Nanobody substitutions at the interface with the toxin CcdB

The surface that this nanobody covers on CcdB, a toxin from Alphaproteobacteria, spans a largely hydrophobic set of strands, neighboring loops with several charged residues, and the C-terminal helix and tail. All effects on binding described here are estimated from computed structures, and none has been tested experimentally.

Target sequence: MAQFQVYHIAGGRFVLDLQTDLIETGTRVVAPLIPAGSGPKAIGRLEPVFKIEGATYVLHTAEMAAIPSALLKGGSVADLRSSDYEIRGALDMVFSGF

Starting nanobody sequence: EVQLVESGGRLVRTGGSLRLSCAASGFTSSIRVMGWFRQAPGKEREVVAAIVIRQGNAWHADFVKGRFTISRDNAKNTVYLQMNSLKPEDTAVYYCAARASLSDELYDYRLYWGQGTQVTVSS

Predicted starting complex, target first:
Amino acid sequence: MAQFQVYHIAGGRFVLDLQTDLIETGTRVVAPLIPAGSGPKAIGRLEPVFKIEGATYVLHTAEMAAIPSALLKGGSVADLRSSDYEIRGALDMVFSGF
Amino acid sequence: EVQLVESGGRLVRTGGSLRLSCAASGFTSSIRVMGWFRQAPGKEREVVAAIVIRQGNAWHADFVKGRFTISRDNAKNTVYLQMNSLKPEDTAVYYCAARASLSDELYDYRLYWGQGTQVTVSS
């Protein structure tokens, strides 16, 4: 498990690991990656868009949650560290006030 | 479990102003993001603005470029869209939307929609 890696979890779902590698807690803070499709378009800086395994996904940053680390055992399927700046900008919208 | 009721849509002249309101009720403590979408005849529904409810950070689409401002009143569970310098292109049904958690489980959240309110901007 590492920060800004994408993991496949149950039900064919992807999550982005948001948590620092410097803290071991038995959980990881993640956010859902939702396939771009017939649903509403991504909300600008709050919901960055990425290609994962040839398909386009929207990061639902505001829906982040802590989950057990054991759910991430399947290994990383994508590396979004090159998008660090964009992901951190979205996190600022969720965590930082005014 | 979340209900959204929009109000404030009406006919206005080009250059005019409107404020739309969206009152949320039901399980409102689970709402994390609210926003405004619009749909003109023959077009796809598009996001206009959104706000992170707890933090108050807002995003606005480029096509409203400082003309529209989303805001919130958490005490009233209400978001607003202040619409200034209205153009005929802004004519659409405006929908309030909210994304709310159903439980503490990841992916267990849902998008709720209001009924829509018509905004018509005449020449």

Numbering is sequential along each chain and follows no antibody scheme. In the starting model, the binder's CDR3 loop lies across the strands, CDR2 reaches the helix and a loop, and CDR1 and the framework add further loop contacts. Every substitution is in the binder, and each candidate is compared with the parent sequence, the best design up to that point.

Asn57Ser in CDR2, combined with Tyr107Gly in CDR3, scores far below the parent sequence. Asn57 originally hydrogen-bonds to the backbone of target Met93 and Ser96, while Tyr107 lies against target Ile9, Arg13, Pro32 and Ile34 and bonds to the backbone of Phe14 and Leu33. The candidate has no reliable modeled placement, and this comparison alone cannot separate the two substitutions.

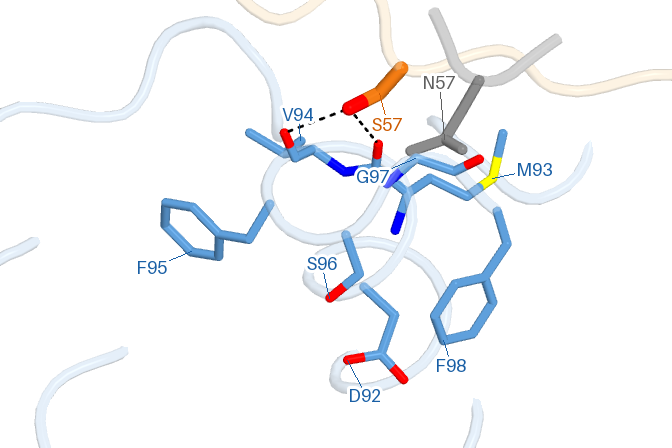
Asn57Ser, with the old side chain in gray, the new one in orange, and target residues Asp92 through Phe98 in blue. Only one of the repeated predictions is pictured each time, with dashes for its possible hydrogen bonds; the text follows the consensus of the predictions, so the two can differ.

Asn57Ser alone scores above the parent sequence and is carried forward. Serine keeps the contact and backbone hydrogen bond with target Met93, trades the Ser96 bond for bonds to the backbone of Gly97 and Phe98, and rests against Gly97. A shorter polar side chain appears to fit the target's tail better. The result also points to Tyr107Gly as the cause of the preceding loss.

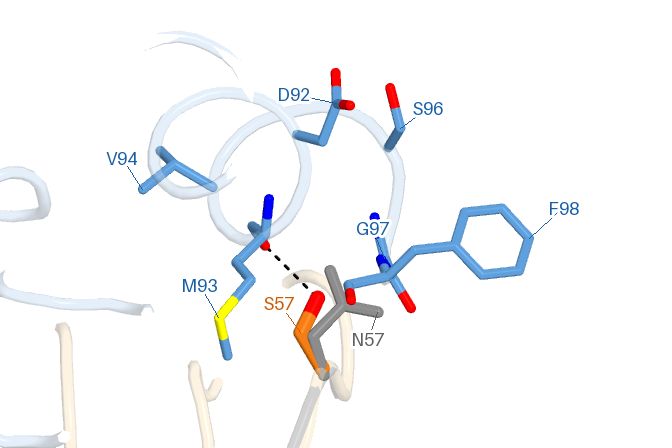
Asn57Ser beside target Met93, Ser96, Gly97 and Phe98.

With Leu106Val in CDR3, the candidate scores far below the parent sequence. Leucine covers a hydrophobic patch formed by target Val30, Pro32, Ala65 and Ile67. Valine is one carbon smaller and may not reach far enough to fill it, although the modeled complex is too uncertain to confirm this.

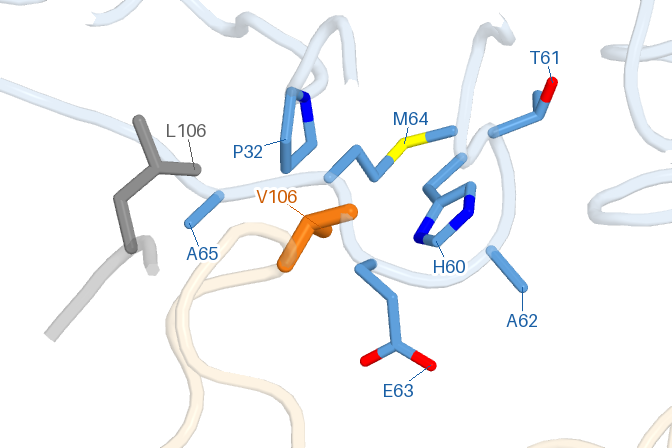
Leu106Val, laid onto the parent's pose, near target Pro32, Glu63 and Ala65.

The CDR3 pair Arg110Lys and Leu111Asn scores above the parent sequence, and both substitutions are kept. Neither arginine nor lysine at position 110 makes a lasting contact with the target, and asparagine at 111 meets target Pro40 as leucine does. The contacts do not explain the gain, and neither substitution can be credited separately.

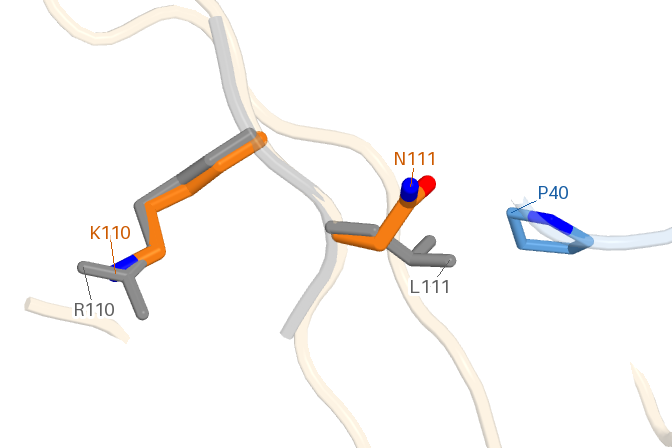
Arg110Lys and Leu111Asn, shown with target Pro40.

Arg32Leu, in CDR1, scores far below the parent sequence. Arginine forms a salt bridge with target Glu63, touches Ala62 and hydrogen-bonds to its backbone. Leucine lies against Glu63 but can supply neither charge pairing nor a side-chain hydrogen bond, which probably accounts for the loss. Binder Arg99 gains a salt bridge to Glu63, apparently without making up the difference.

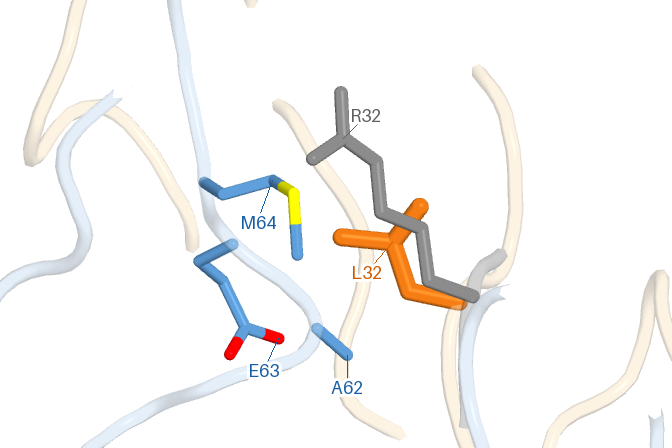
Arg32Leu beside target Ala62, Glu63 and Met64.

A candidate carrying Tyr107Phe and Tyr109Trp in CDR3 scores far below the parent sequence. In the parent, Tyr107 bonds to the backbone of target Phe14 and Leu33, while Tyr109 sits among target Pro32, His60 and Glu63 and hydrogen-bonds to His60. Both positions stay aromatic, yet no dependable binding geometry emerges. The missing hydroxyl groups, the bulk of tryptophan, or both could be responsible.

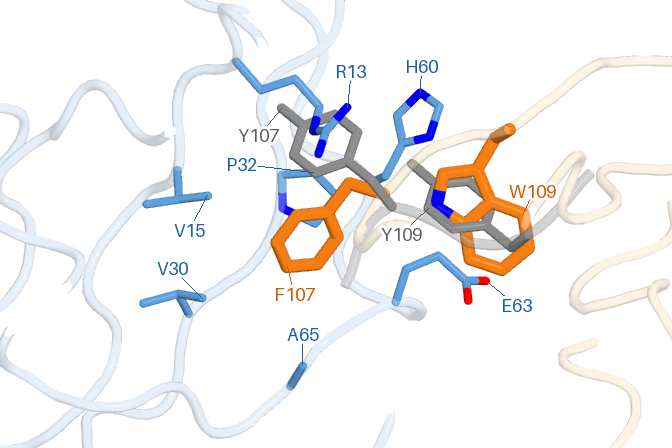
Tyr107Phe and Tyr109Trp near target Arg13, Pro32, His60 and Glu63.

Gln55Tyr in CDR2 and Asn111Ala in CDR3 together score far below the parent sequence. Gln55 contacts target Val94 and Phe95 and bonds to the Phe95 backbone, while Asn111 touches target Pro40. A rigid ring may fit poorly against the helix, or alanine may offer too little at Pro40. The model leaves the candidate's position unresolved, and neither effect is isolated.

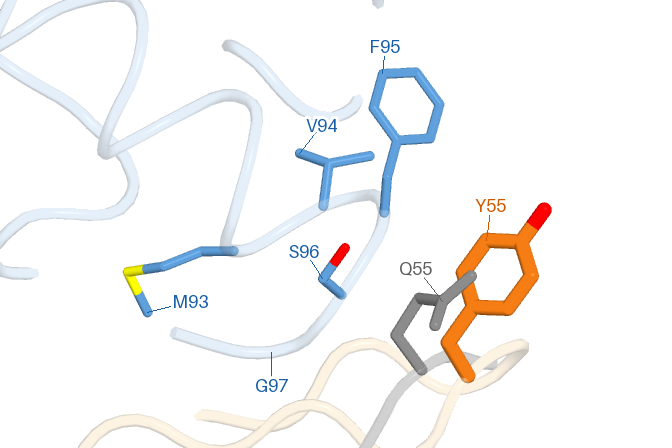
Gln55Tyr alongside target Met93 through Gly97.

Tyr107Trp scores far below the parent sequence. Tyrosine combines ring packing against the target strands with hydrogen bonds to their backbone, whereas the tryptophan candidate cannot be placed with confidence. Its indole is larger and carries its hydrogen-bond donor elsewhere, so the site seems to require more than aromatic character.

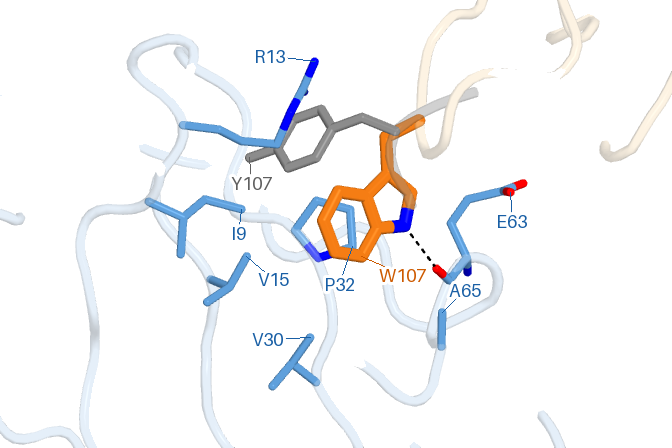
Tyr107Trp among target Ile9, Arg13, Val15 and Pro32.

The Tyr109Arg candidate also scores far below the parent sequence. It gives up the ring that lies against target Pro32, His60 and Glu63, and its own contacts cannot be reliably assigned. Arginine could in principle pair with Glu63, but the result suggests that charge does not replace the shape of tyrosine and its bond to His60.

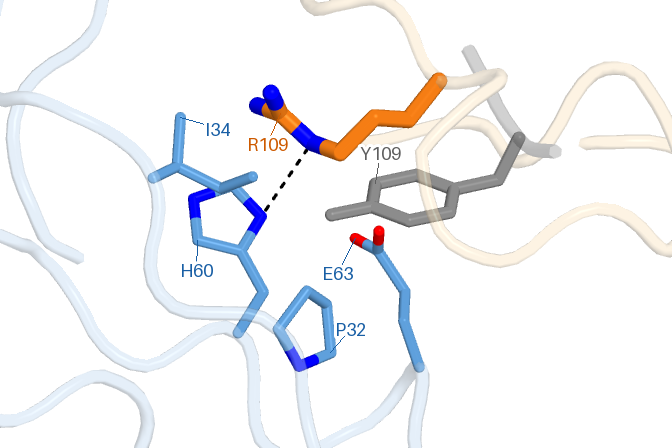
Tyr109Arg near target Pro32, Ile34, His60 and Glu63.

In CDR2, Ser57Arg scores below the parent sequence. Arginine forms a salt bridge with target Asp92, bonds to the backbone of Asp92 and Ser96, and spreads along the tail. However, serine's backbone bonds to Met93, Gly97 and Phe98 disappear, and binder Gln55 loses its packing and hydrogen bond with target Phe95. The new interactions appear to be worth less than those they displace.

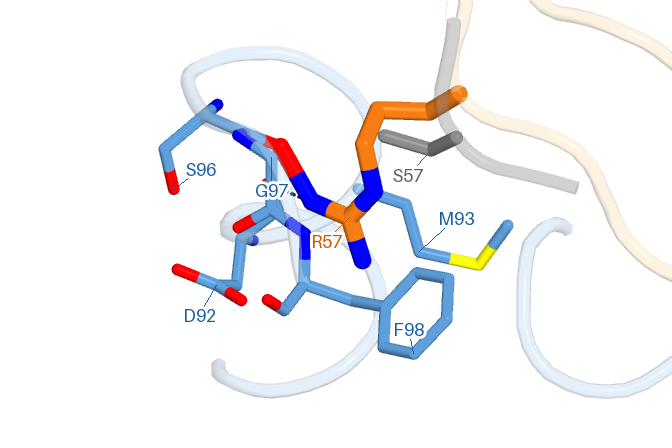
Ser57Arg beside target Asp92, Met93 and Ser96 through Phe98.

Leu106Ile scores above the parent sequence and is carried forward. Isoleucine retains the contacts with target Val30, Pro32, Ala65 and Ile67 and adds Ala31. Its binder neighbor Tyr107 gains packing against target Phe14 and Val15, although binder Gln55 loses its bond to the Phe95 backbone. Valine shares isoleucine's branching near the main chain, so the benefit probably depends on combining that shape with the volume of leucine.

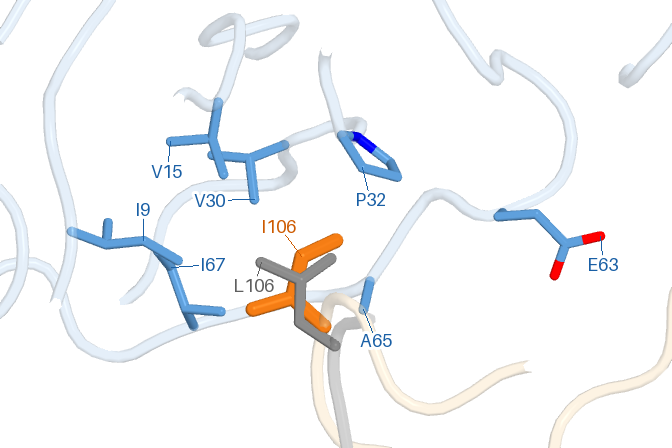
Leu106Ile among target Val30, Pro32, Ala65 and Ile67.

On its own, Tyr107Gly scores far below the updated parent sequence. Glycine removes the entire side chain that touches target Ile9, Arg13, Phe14, Val15, Pro32 and Ile34, and it may also loosen CDR3. No well-defined complex is predicted, in agreement with the earlier candidate containing this substitution.

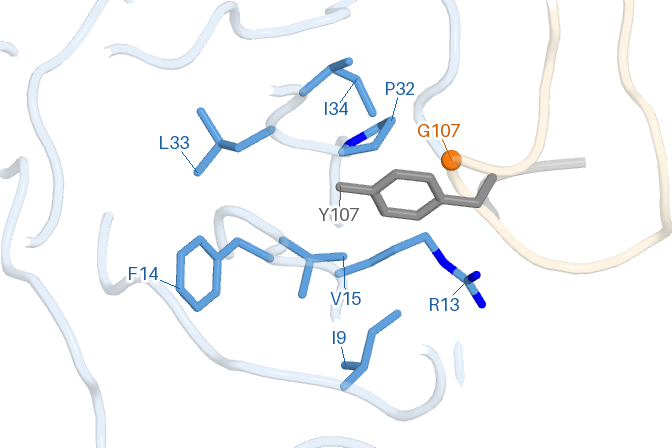
Tyr107Gly with target Ile9, Arg13 through Val15, and Pro32 through Ile34.

Elsewhere in CDR3, Arg99Gly scores far below the parent sequence. Arginine forms a salt bridge with target Glu47 and lies against His60 and Glu63. Glycine has no side chain to occupy this acidic region or balance its charge, a likely reason that the model finds no convincing placement.

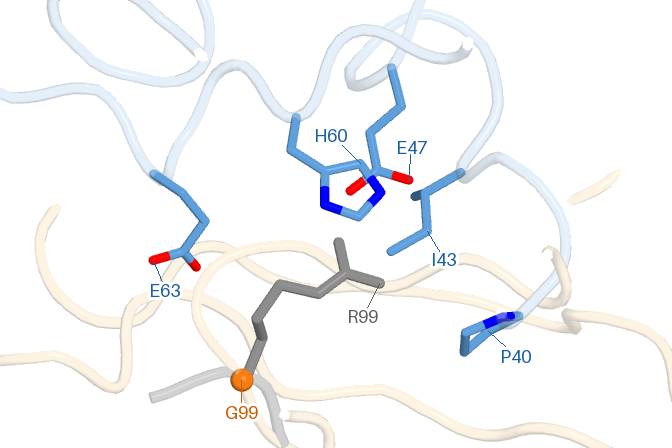
Arg99Gly, laid onto the parent's pose, near target Glu47, His60 and Glu63.

Arg99Lys likewise scores far below the parent sequence. Lysine preserves the positive charge available to target Glu47, but the predicted arrangement is again unreliable. The longer reach of arginine and its flat guanidinium group, which can donate several hydrogen bonds, may therefore matter as well.

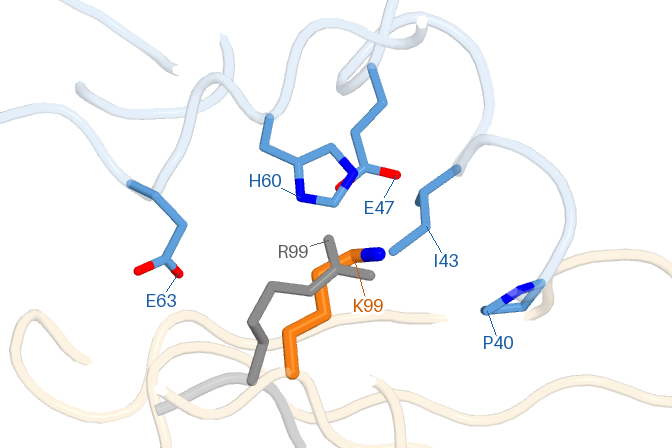
Arg99Lys near target Glu47, His60 and Glu63.

Combining Val52Ile and Trp59Gln in CDR2 gives a candidate that scores far below the parent sequence. Val52 touches target Leu46 and Met93, and Trp59 covers target Ile43 and Gly44. Isoleucine might crowd its site, and glutamine lacks the broad nonpolar face of tryptophan. Without a trustworthy model or separate substitutions, the cause remains open.

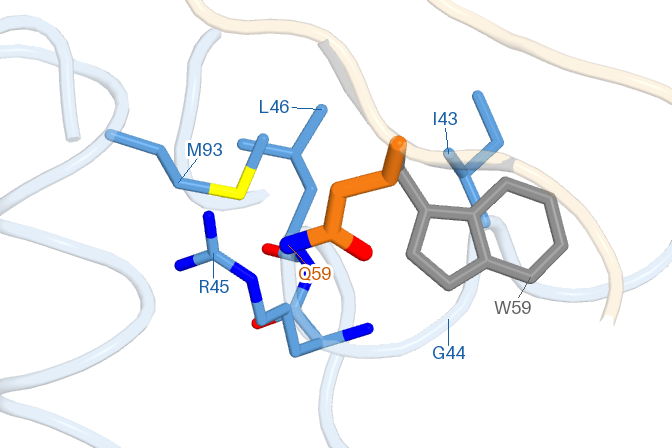
Trp59Gln, laid onto the parent's pose, with target Ile43 through Leu46 and Met93.

Ser57Arg, now alongside Ile106, again scores below the parent sequence. Serine's bonds give way to the same salt bridge with target Asp92 and backbone bonds to Asp92 and Ser96, while binder Gln55 gains a contact with Ser96. Here the arginine also approaches target Arg45. Repulsion may contribute, but losing serine's fit against the tail would better explain both arginine results.

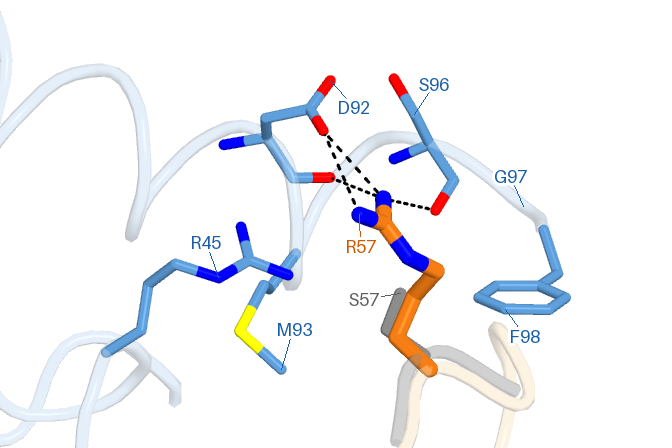
Ser57Arg with target Arg45, Asp92, Met93 and Ser96 through Phe98.

The best design overall carries Asn57Ser, Leu106Ile, Arg110Lys and Leu111Asn. It scores far above the starting sequence, and its interface is predicted with confidence.

Final nanobody sequence: EVQLVESGGRLVRTGGSLRLSCAASGFTSSIRVMGWFRQAPGKEREVVAAIVIRQGSAWHADFVKGRFTISRDNAKNTVYLQMNSLKPEDTAVYYCAARASLSDEIYDYKNYWGQGTQVTVSS

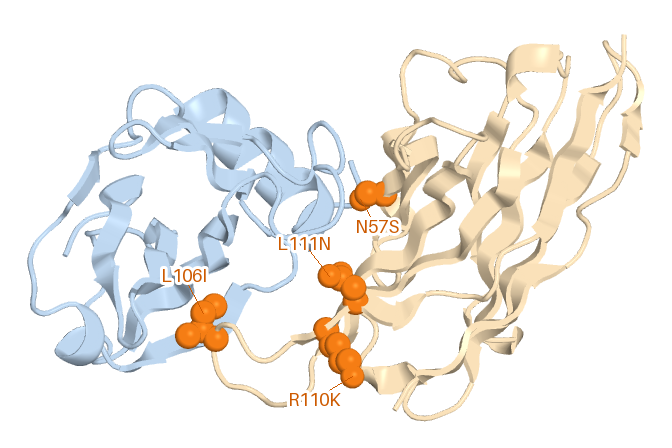
The whole final complex, with the target in pale blue, the binder in pale orange, and side chains that differ from the start as orange spheres.

The predictions favor a binder whose CDR3 closely matches the CcdB strands and adjacent loops: isoleucine at 106 for the hydrophobic patch, and tyrosines at 107 and 109 for both packing and hydrogen bonding. They favor arginines at binder positions 32 and 99, facing target Glu63 and Glu47 respectively, and a small, polar serine at 57 against the C-terminal backbone. Binder Val52, Gln55, Trp59, Lys110 and Asn111 are worth retaining, though the evidence for them comes only from paired substitutions. The predictions disfavor shortening position 106, exchanging either tyrosine for the residues tried, removing the charge at 32 or 99, and placing arginine at 57. Even chemically similar replacements, such as valine at 106 or lysine at 99, are expected to weaken binding substantially.